Fitting a helical minibinder to a PRC-barrel domain

The target is a PRC-barrel domain-containing protein from Oceanirhabdus, and the site in question is built from strands and the loops that join them. Such a surface mixes nonpolar side chains with charged and polar groups. A binder gains by shielding the former from water, but it pays for any polar group that it buries without a partner. A small helical protein must strike this balance while holding its own shape.

Target sequence: MYRKYDFMSMEIYNLKGKRLGTVNDICFNFSKNTVVGFTVESAIPFKKNGFIHKNDVIYFNDNMIAKDFGVIEGIPLKNILNMDVYNLDGHIVGIVSDVIIDKELRLVGLVLSGGLLKDIFQGRRIISVKRIILGEENIIYYGKERIMFRNLVHI

Starting binder, 68 residues: MKVADLLKKVLESYKKGKMKDPDQPDVAVEETKDLAKYVGPEEREEVLKIAEELEKVKEELEKEKKKQ

This is the structural model for those sequences.
Amino acid sequence: MYRKYDFMSMEIYNLKGKRLGTVNDICFNFSKNTVVGFTVESAIPFKKNGFIHKNDVIYFNDNMIAKDFGVIEGIPLKNILNMDVYNLDGHIVGIVSDVIIDKELRLVGLVLSGGLLKDIFQGRRIISVKRIILGEENIIYYGKERIMFRNLVHI
Amino acid sequence: MKVADLLKKVLESYKKGKMKDPDQPDVAVEETKDLAKYVGPEEREEVLKIAEELEKVKEELEKEKKKQ
């Protein structure tokens, strides 16, 4: 399972070994619950922005190998971070602080923060993306799954 | 605050064309209908009315796409 920090600032190279830039953000389709690509801080002179479609990613680990730039698509993670998440009772569950992405670049879950001290003592909540309604400023989560608490103090 | 109040805000934003994802109306109709199963009886009818209004917004957006 992958988190936002696994991709952010990842160096991107093409098949000929030329550096294309660094990953700037992750873009999603929330209707299909998938990554669609990555925005890129371009290394190419006089070109400030790029986008790598997920289908043009050949390999990623410490670095990314990709075919070429495409057209920007999807919703950047920066637009989802810090959104309030409400439950069926109208109570806040937390704010979006991270994502959970699988090996096939599917969006599986949202990591919710209750604040720094709560995160240290109680961990962070994880919700499935299958039972969410995405509003302009808020997310409604109506699942009944137990919230998984994780301690992330290793960073 | 009730979840129906939050859903009304979603509906109003969609009527104004303020969608983060162009396919959000399709998903929102289905998710709102599913959500109605999990709310109390006093709120369920209000939630189902919102789902009907979301469906009308979805249909209007589909008509606009076909005219282009």
């Amino acid at each position: 399972m992958y988190r936002k920090y696994d991709f952010m600032s990842m160096e991107i190279y093409n098949l000929k070994g030329k550096r294309l830039g660094t990953v700037n953000d992750i873009c999603f389709n929330f209707s299909k619950n998938t990554v669609v690509g990555f925005t890129v801080e371009s290394a190419i002179p006089f070109k400030k922005n790029g986008f790598i479609h997920k289908n043009d990613v050949i390999y990623f680990n410490d670095n990314m190998i990709a075919k070429d730039f495409g057209v920007i698509e999807g919703i950047p993670l920066k637009n989802i971070l810090n959104m309030d998440v409400y439950n069926l009772d109208g109570h806040i569950v937390g704010i979006v602080s991270d994502v959970i992405i699988d090996k096939e670049l599917r969006l599986v879950g949202l990591v919710l923060s209750g604040g720094l001290l709560k995160d240290i003592f109680q961990g962070r909540r994880i919700i499935s993306v299958k039972r969410i309604i995405l509003g302009e400023e808020n997310i409604i989560y109506y699942g009944k799954e137990r919230i998984m608490f994780r301690n992330l103090v290793h960073i | 605050m009730k979840v129906a109040d939050l859903l009304k805000k979603v509906l109003e934003s969609y009527k104004k064309g303020k969608m983060k994802d162009p396919d959000q109306p399709d998903v929102a109709v289905e998710e709102t209908k599913d959500l109605a199963k999990y709310v109390g009886p006093e709120e369920r009818e209000e939630v189902l009315k919102i789902a009907e209004e979301l469906e009308k917004v979805k249909e209007e957006l589909e008509k606009e796409k076909k005219k282009q």

All structures and outcomes described here are computed by structure prediction, and no binding has been measured. Each step makes one mutation in the incumbent, the best design up to that point. The starting design has no reliably predicted placement on the target, so its residues cannot be assigned contacts.

1. The first mutation changes tyrosine 38 to glycine in the binder's second helix, where the tyrosine has no established partner. The variant is predicted to bind more weakly, and its placement remains uncertain. Glycine gives up an aromatic ring and a hydroxyl group and also tends to loosen a helix, so either lost surface or lost rigidity could be responsible.

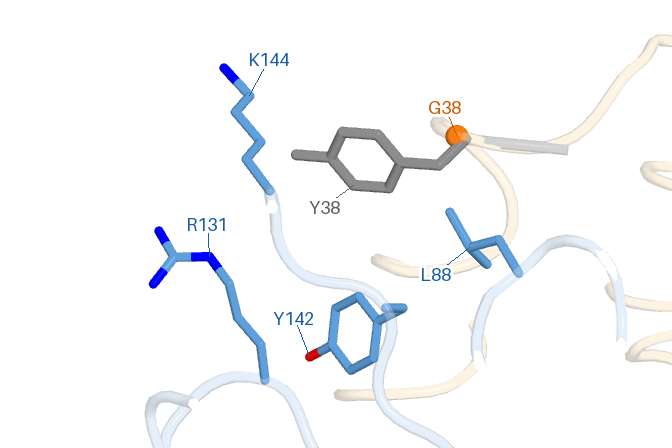
Tyrosine 38 to glycine near target Leu88, Arg131 and Tyr142, with the old side chain in gray, the new one in orange and target residues in blue. Dashes in these pictures mark polar contacts in a single prediction; only those that persist from model to model count as bonds in the text.

2. Lysine 20 to glutamate reverses the charge of a binder loop residue whose contacts are undefined. This is predicted to diminish binding. The complex is still unresolved, so a preference for positive over negative charge here is only a tentative inference.

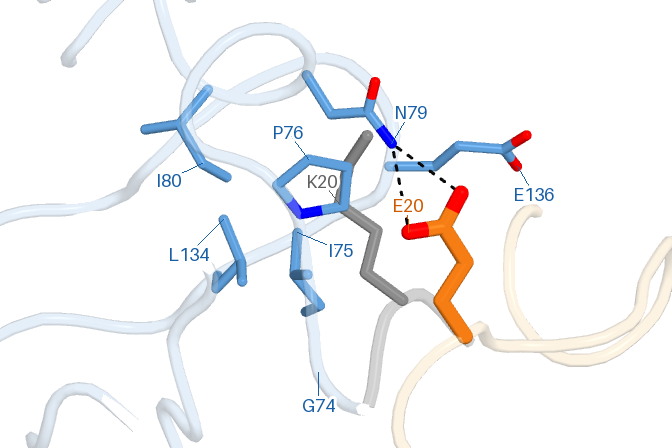
Lysine 20 to glutamate, with target Asn79, Ile80, Leu134 and Glu136.

3. In the second helix, leucine 35 to lysine replaces a nonpolar side chain, of unknown contacts, with a charged one. The mutant comes out behind in the prediction. No dependable arrangement emerges, but if this position lies in a sheltered spot, stripping water from an amino group would be costly.

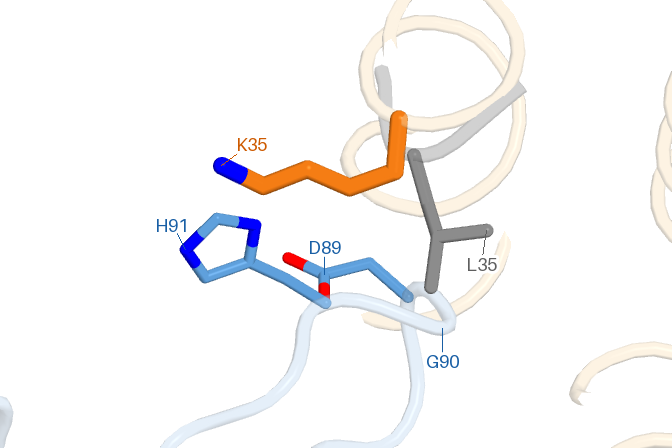
Leucine 35 to lysine, with the old binder laid onto the new pose, beside target Asp89, Gly90 and His91.

4. Glutamate 31 to alanine shortens another residue of the second helix that has no assignable partner. The result is about level with the incumbent by the score. The model does now place the binder, with Ala31 resting against the target's Ile133 and Tyr142. The carboxylate seems dispensable, yet a methyl group in its place brings no clear advantage, and the mutation is not kept.

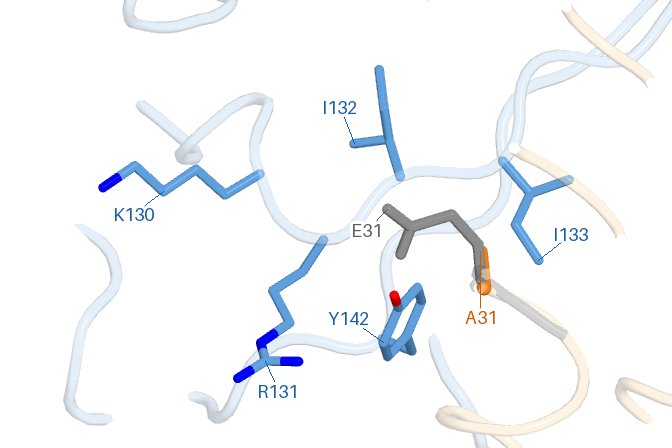
Glutamate 31 to alanine, with target Ile132, Ile133 and Tyr142.

5. Glutamine 24 to methionine exchanges an amide for a thioether near the start of the second helix, again without known contacts. Predicted binding is essentially unchanged. The docking stays ambiguous, and nothing suggests a reward for the greasier side chain, so Gln24 remains.

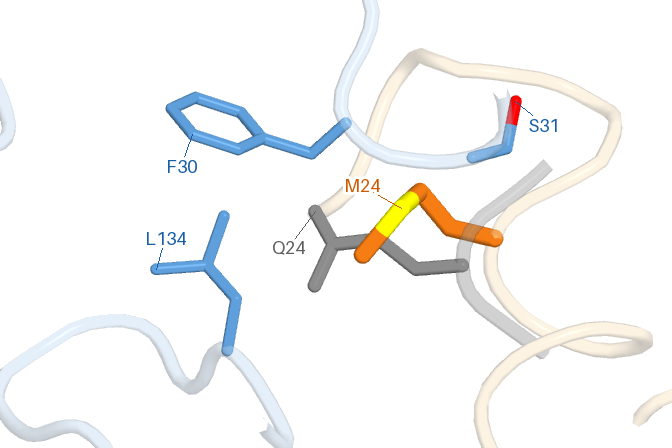
Glutamine 24 to methionine, with target Phe30, Ser31 and Leu134.

6. Leucine 35 to phenylalanine puts a ring on the second helix in place of a branched chain with no known partner. This design is a poorer predicted binder, and it finds no settled position. Nonpolar character alone appears insufficient at this position; the ring may be too large or too flat.

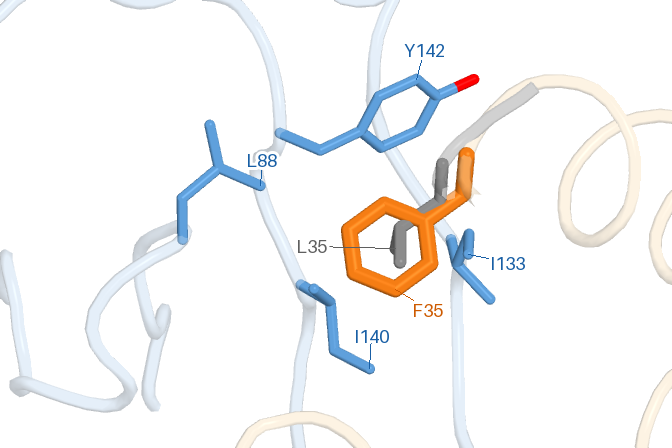
Leucine 35 to phenylalanine, with target Leu88, Ile133, Ile140 and Tyr142.

7. Valine 27 to leucine adds a carbon to a side chain of the second helix whose neighbors on the target are undetermined. By the score, the variant is inferior. Leucine usually suits a helix better than valine does, so its extra reach may be the difficulty, but there is no trustworthy complex in which to check.

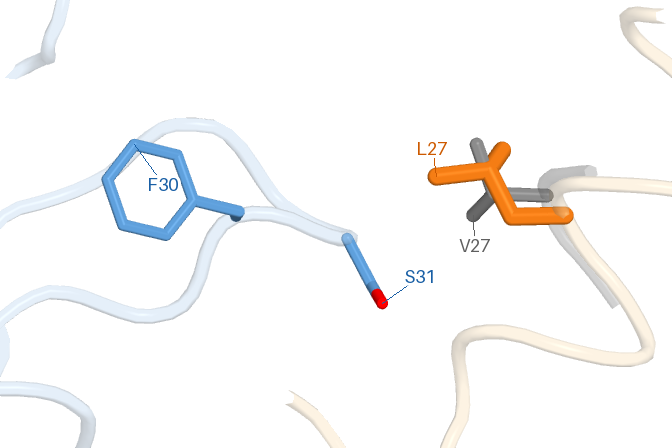
Valine 27 to leucine, with target Phe30 and Ser31.

8. Leucine 35 to isoleucine keeps the size of this still unplaced residue and moves its branch next to the backbone. Weaker binding is predicted. Contacts again cannot be read, though the altered shape and isoleucine's lower affinity for helical geometry are both plausible causes.

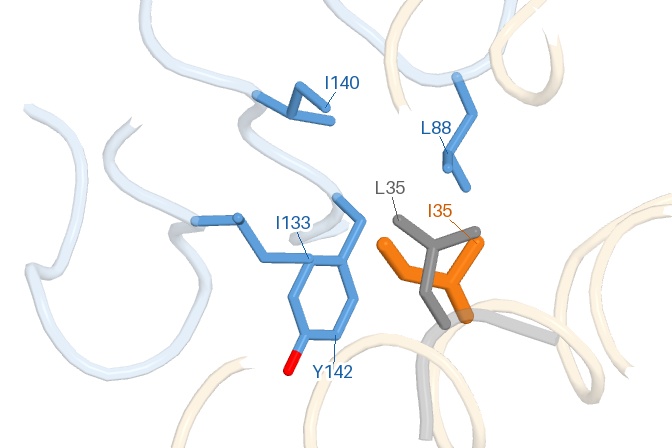
Leucine 35 to isoleucine, with target Leu88, Ile133, Ile140 and Tyr142.

9. Leucine 35 to alanine trims the same side chain, its partners unknown, to a methyl group. The prediction puts the mutant behind the incumbent and leaves its location in doubt. Because alanine forms helices readily, helix preference cannot explain all the results at this position. Leucine's particular bulk and outline probably matter.

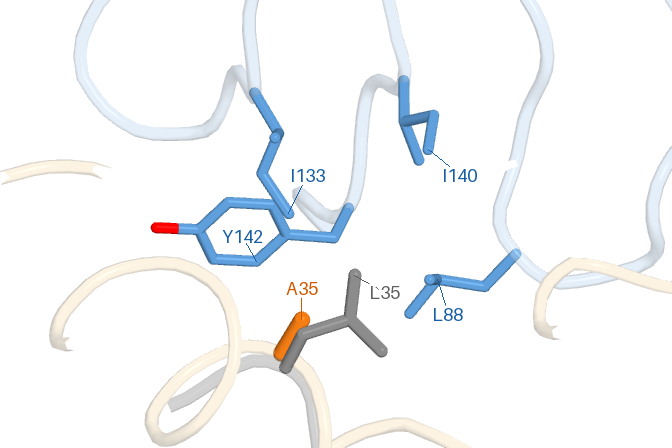
Leucine 35 to alanine, with target Leu88, Ile133, Ile140 and Tyr142.

10. Lysine 20 to arginine preserves the positive charge of the loop residue, which has no defined contact. Predicted binding is neither appreciably tighter nor weaker, and the placement is still unclear. Together with step 2, this suggests that the sign of the charge matters more than the group carrying it. Lys20 stays.

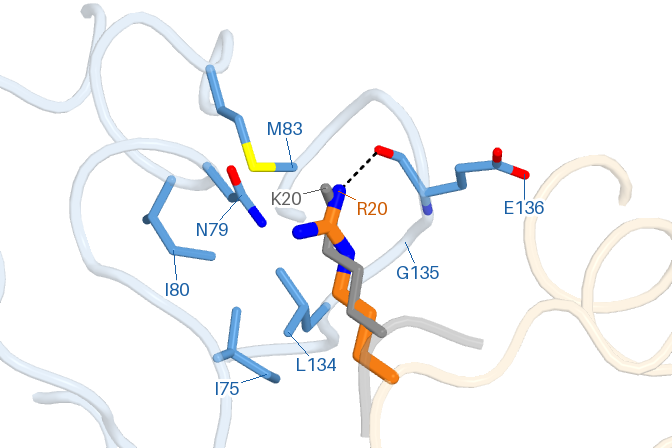
Lysine 20 to arginine, with target Asn79, Met83, Leu134 and Glu136.

11. Serine 13 to alanine removes a hydroxyl group, with no identifiable partner, from the binder's first helix. The mutant is predicted to bind more tightly and becomes the incumbent. The binder now has a defined position, in which Ala13 only grazes the target's Glu136. So light a touch hardly explains the gain; more likely, alanine steadies the helix and helps present other side chains.

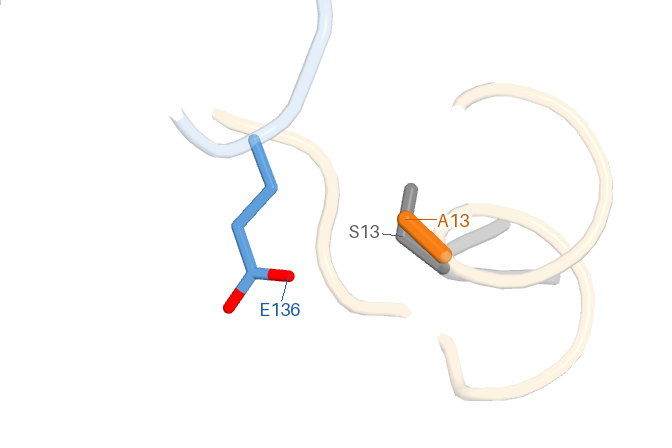
Serine 13 to alanine, with target Glu136.

12. Valine 57 to alanine shrinks a residue in the third helix that makes no lasting contact with the target. The outcome is a poorer predicted binder, which can no longer be placed with confidence. Direct contacts offer no explanation. The valine may help pack the binder's own helices and so support the interface from a distance.

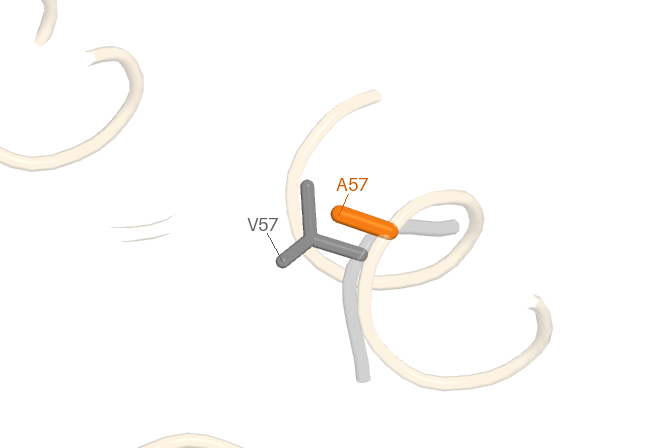
Valine 57 to alanine, with no target residue close enough to be drawn.

13. Proline 25 to alanine alters an early residue of the second helix that likewise has no persistent target contact. This mutation is predicted to boost binding greatly, and it joins Ala13 in the incumbent. Ala25 itself stays clear of the target, but the interface around it shifts. The binder's Met19 now packs against target Gly135 and Glu136, and its Gln24 against target Phe30. Meanwhile the binder's Tyr14 loses a hydrogen bond to the backbone of target Leu134, and its Lys20 gives up both a hydrogen bond to the backbone of target Asn79 and contact with target Met83. Proline restricts the backbone and lacks an amide hydrogen, so replacing it probably lets the helix and preceding loop settle into a better fit.

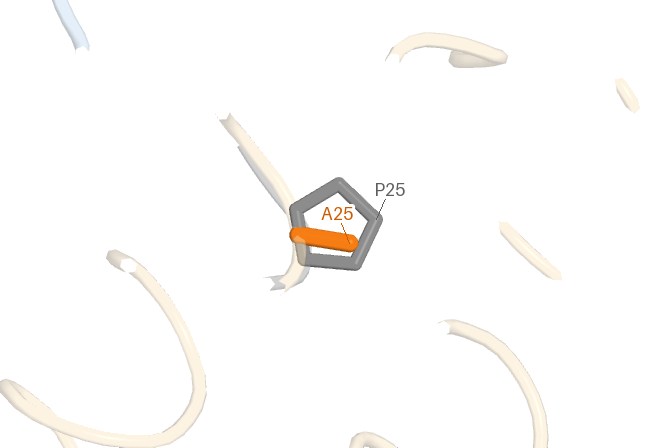
Proline 25 to alanine, with no target residue near enough to appear.

14. Leucine 35 to isoleucine is now made in the new incumbent, where the leucine lies against the target's Leu88 and Tyr142. The variant is predicted to bind more weakly. Ile35 touches the same residues, but the binder's Leu7 loses contact with target Ile133. Moving the branch may nudge the helices and disturb neighboring packing, which shows that the same partners need not mean the same fit.

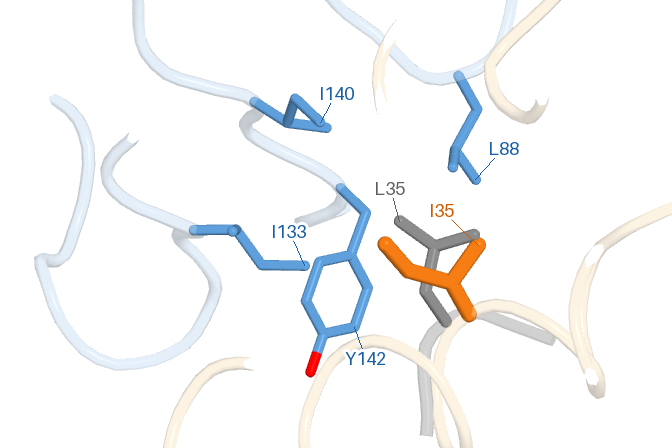
Leucine 35 to isoleucine in the Ala13/Ala25 binder, with target Leu88, Ile133, Ile140 and Tyr142.

15. Leucine 35 to phenylalanine offers an aromatic ring to the surface that leucine occupies on target Leu88 and Tyr142. The mutant comes out far behind in the prediction, and the model loses any firm placement of the binder. A rigid ring probably cannot fit this space. With charged, smaller, larger and isomeric replacements all faring worse, the position appears closely matched to leucine.

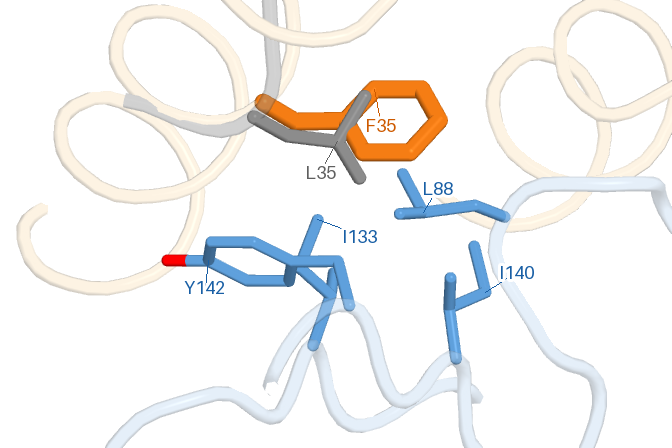
Leucine 35 to phenylalanine in the Ala13/Ala25 binder, with target Leu88, Ile133, Ile140 and Tyr142.

16. Glutamate 31 to asparagine changes a binder residue that packs against target Ile133 and Tyr142 and hydrogen-bonds to that tyrosine. The new design is superior by the score and takes over as incumbent. Asn31 retains the packing, but its hydrogen bond goes to the backbone of target Ile132 instead. A short, neutral amide can donate as well as accept hydrogen bonds, and it probably suits this strand better than a longer carboxylate held beside nonpolar groups.

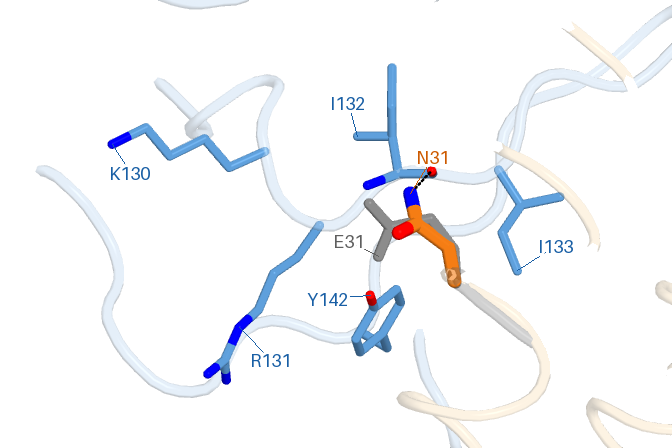
Glutamate 31 to asparagine, with target Arg131, Ile132, Ile133 and Tyr142.

17. Asparagine 31 to alanine removes the amide that bonds to the target's Ile132 backbone and lies against its Ile133 and Tyr142. The change is predicted to diminish binding, so Asn31 stays. Ala31 still touches Ile133 and Tyr142, but the hydrogen bond is gone, as is the contact between binder Leu7 and target Ile133. Since alanine only matched glutamate in step 4, albeit in the starting design, asparagine's advantage seems to come from the amide itself rather than merely from removing a charge.

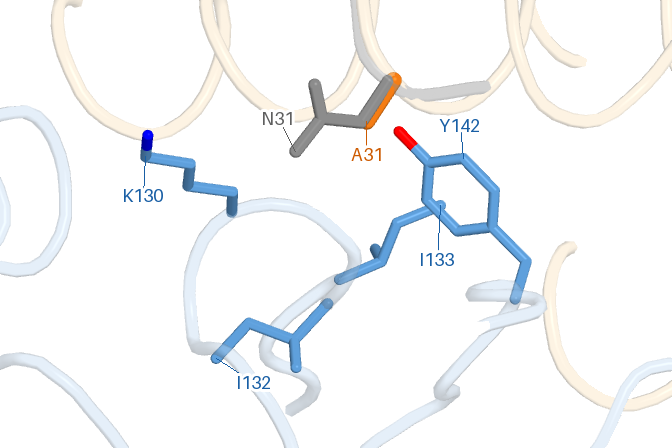
Asparagine 31 to alanine, with target Lys130, Ile132, Ile133 and Tyr142.

The best design overall carries serine 13 to alanine, proline 25 to alanine and glutamate 31 to asparagine. It is a far better predicted binder than the start, and its interface is modelled with confidence.

Final sequence: MKVADLLKKVLEAYKKGKMKDPDQADVAVENTKDLAKYVGPEEREEVLKIAEELEKVKEELEKEKKKQ

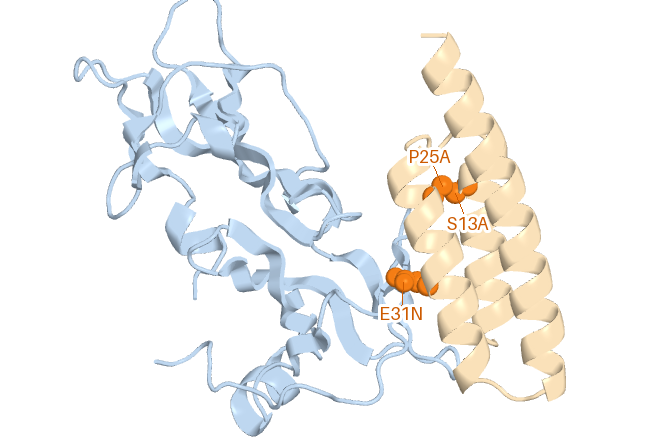
The whole final complex, with the target in pale blue, the binder in pale orange and the side chains that differ from the start as orange spheres.

The predictions favor a binder that covers the target's Tyr86, Leu88, Ile133, Ile140 and Tyr142 with well-fitted nonpolar side chains. From the first helix, Val3 meets Leu88, Leu6 meets Tyr86 and Ile140, Leu7 meets Ile133 and Ile140, and Val10 meets Ile133; these binder positions are not tested by mutation. From the second helix, Leu35 covers Leu88 and Tyr142, and leucine is preferred to every alternative tried. The binder's Val27 rests on target Ser31, and its enlargement to leucine is disfavored in the starting design.

Polar groups complete the modelled interface. Binder position 31 favors asparagine, whose amide reaches the target's Ile132 backbone. The binder's Asp34 and Tyr38 both lie against target Tyr142, with Asp34 hydrogen-bonding to it and Tyr38 to target Arg131. In the binder's loop, Lys18 forms a salt bridge with target Glu136, and Met19 packs on Gly135 and Glu136.

The predictions also favor residues that probably support the binder's shape: alanine rather than serine at 13, alanine rather than proline at 25, and valine rather than alanine at 57. They argue against a change of size, branching or charge at 35 and, on the less certain evidence of the starting design, against glycine at 38 or glutamate at 20.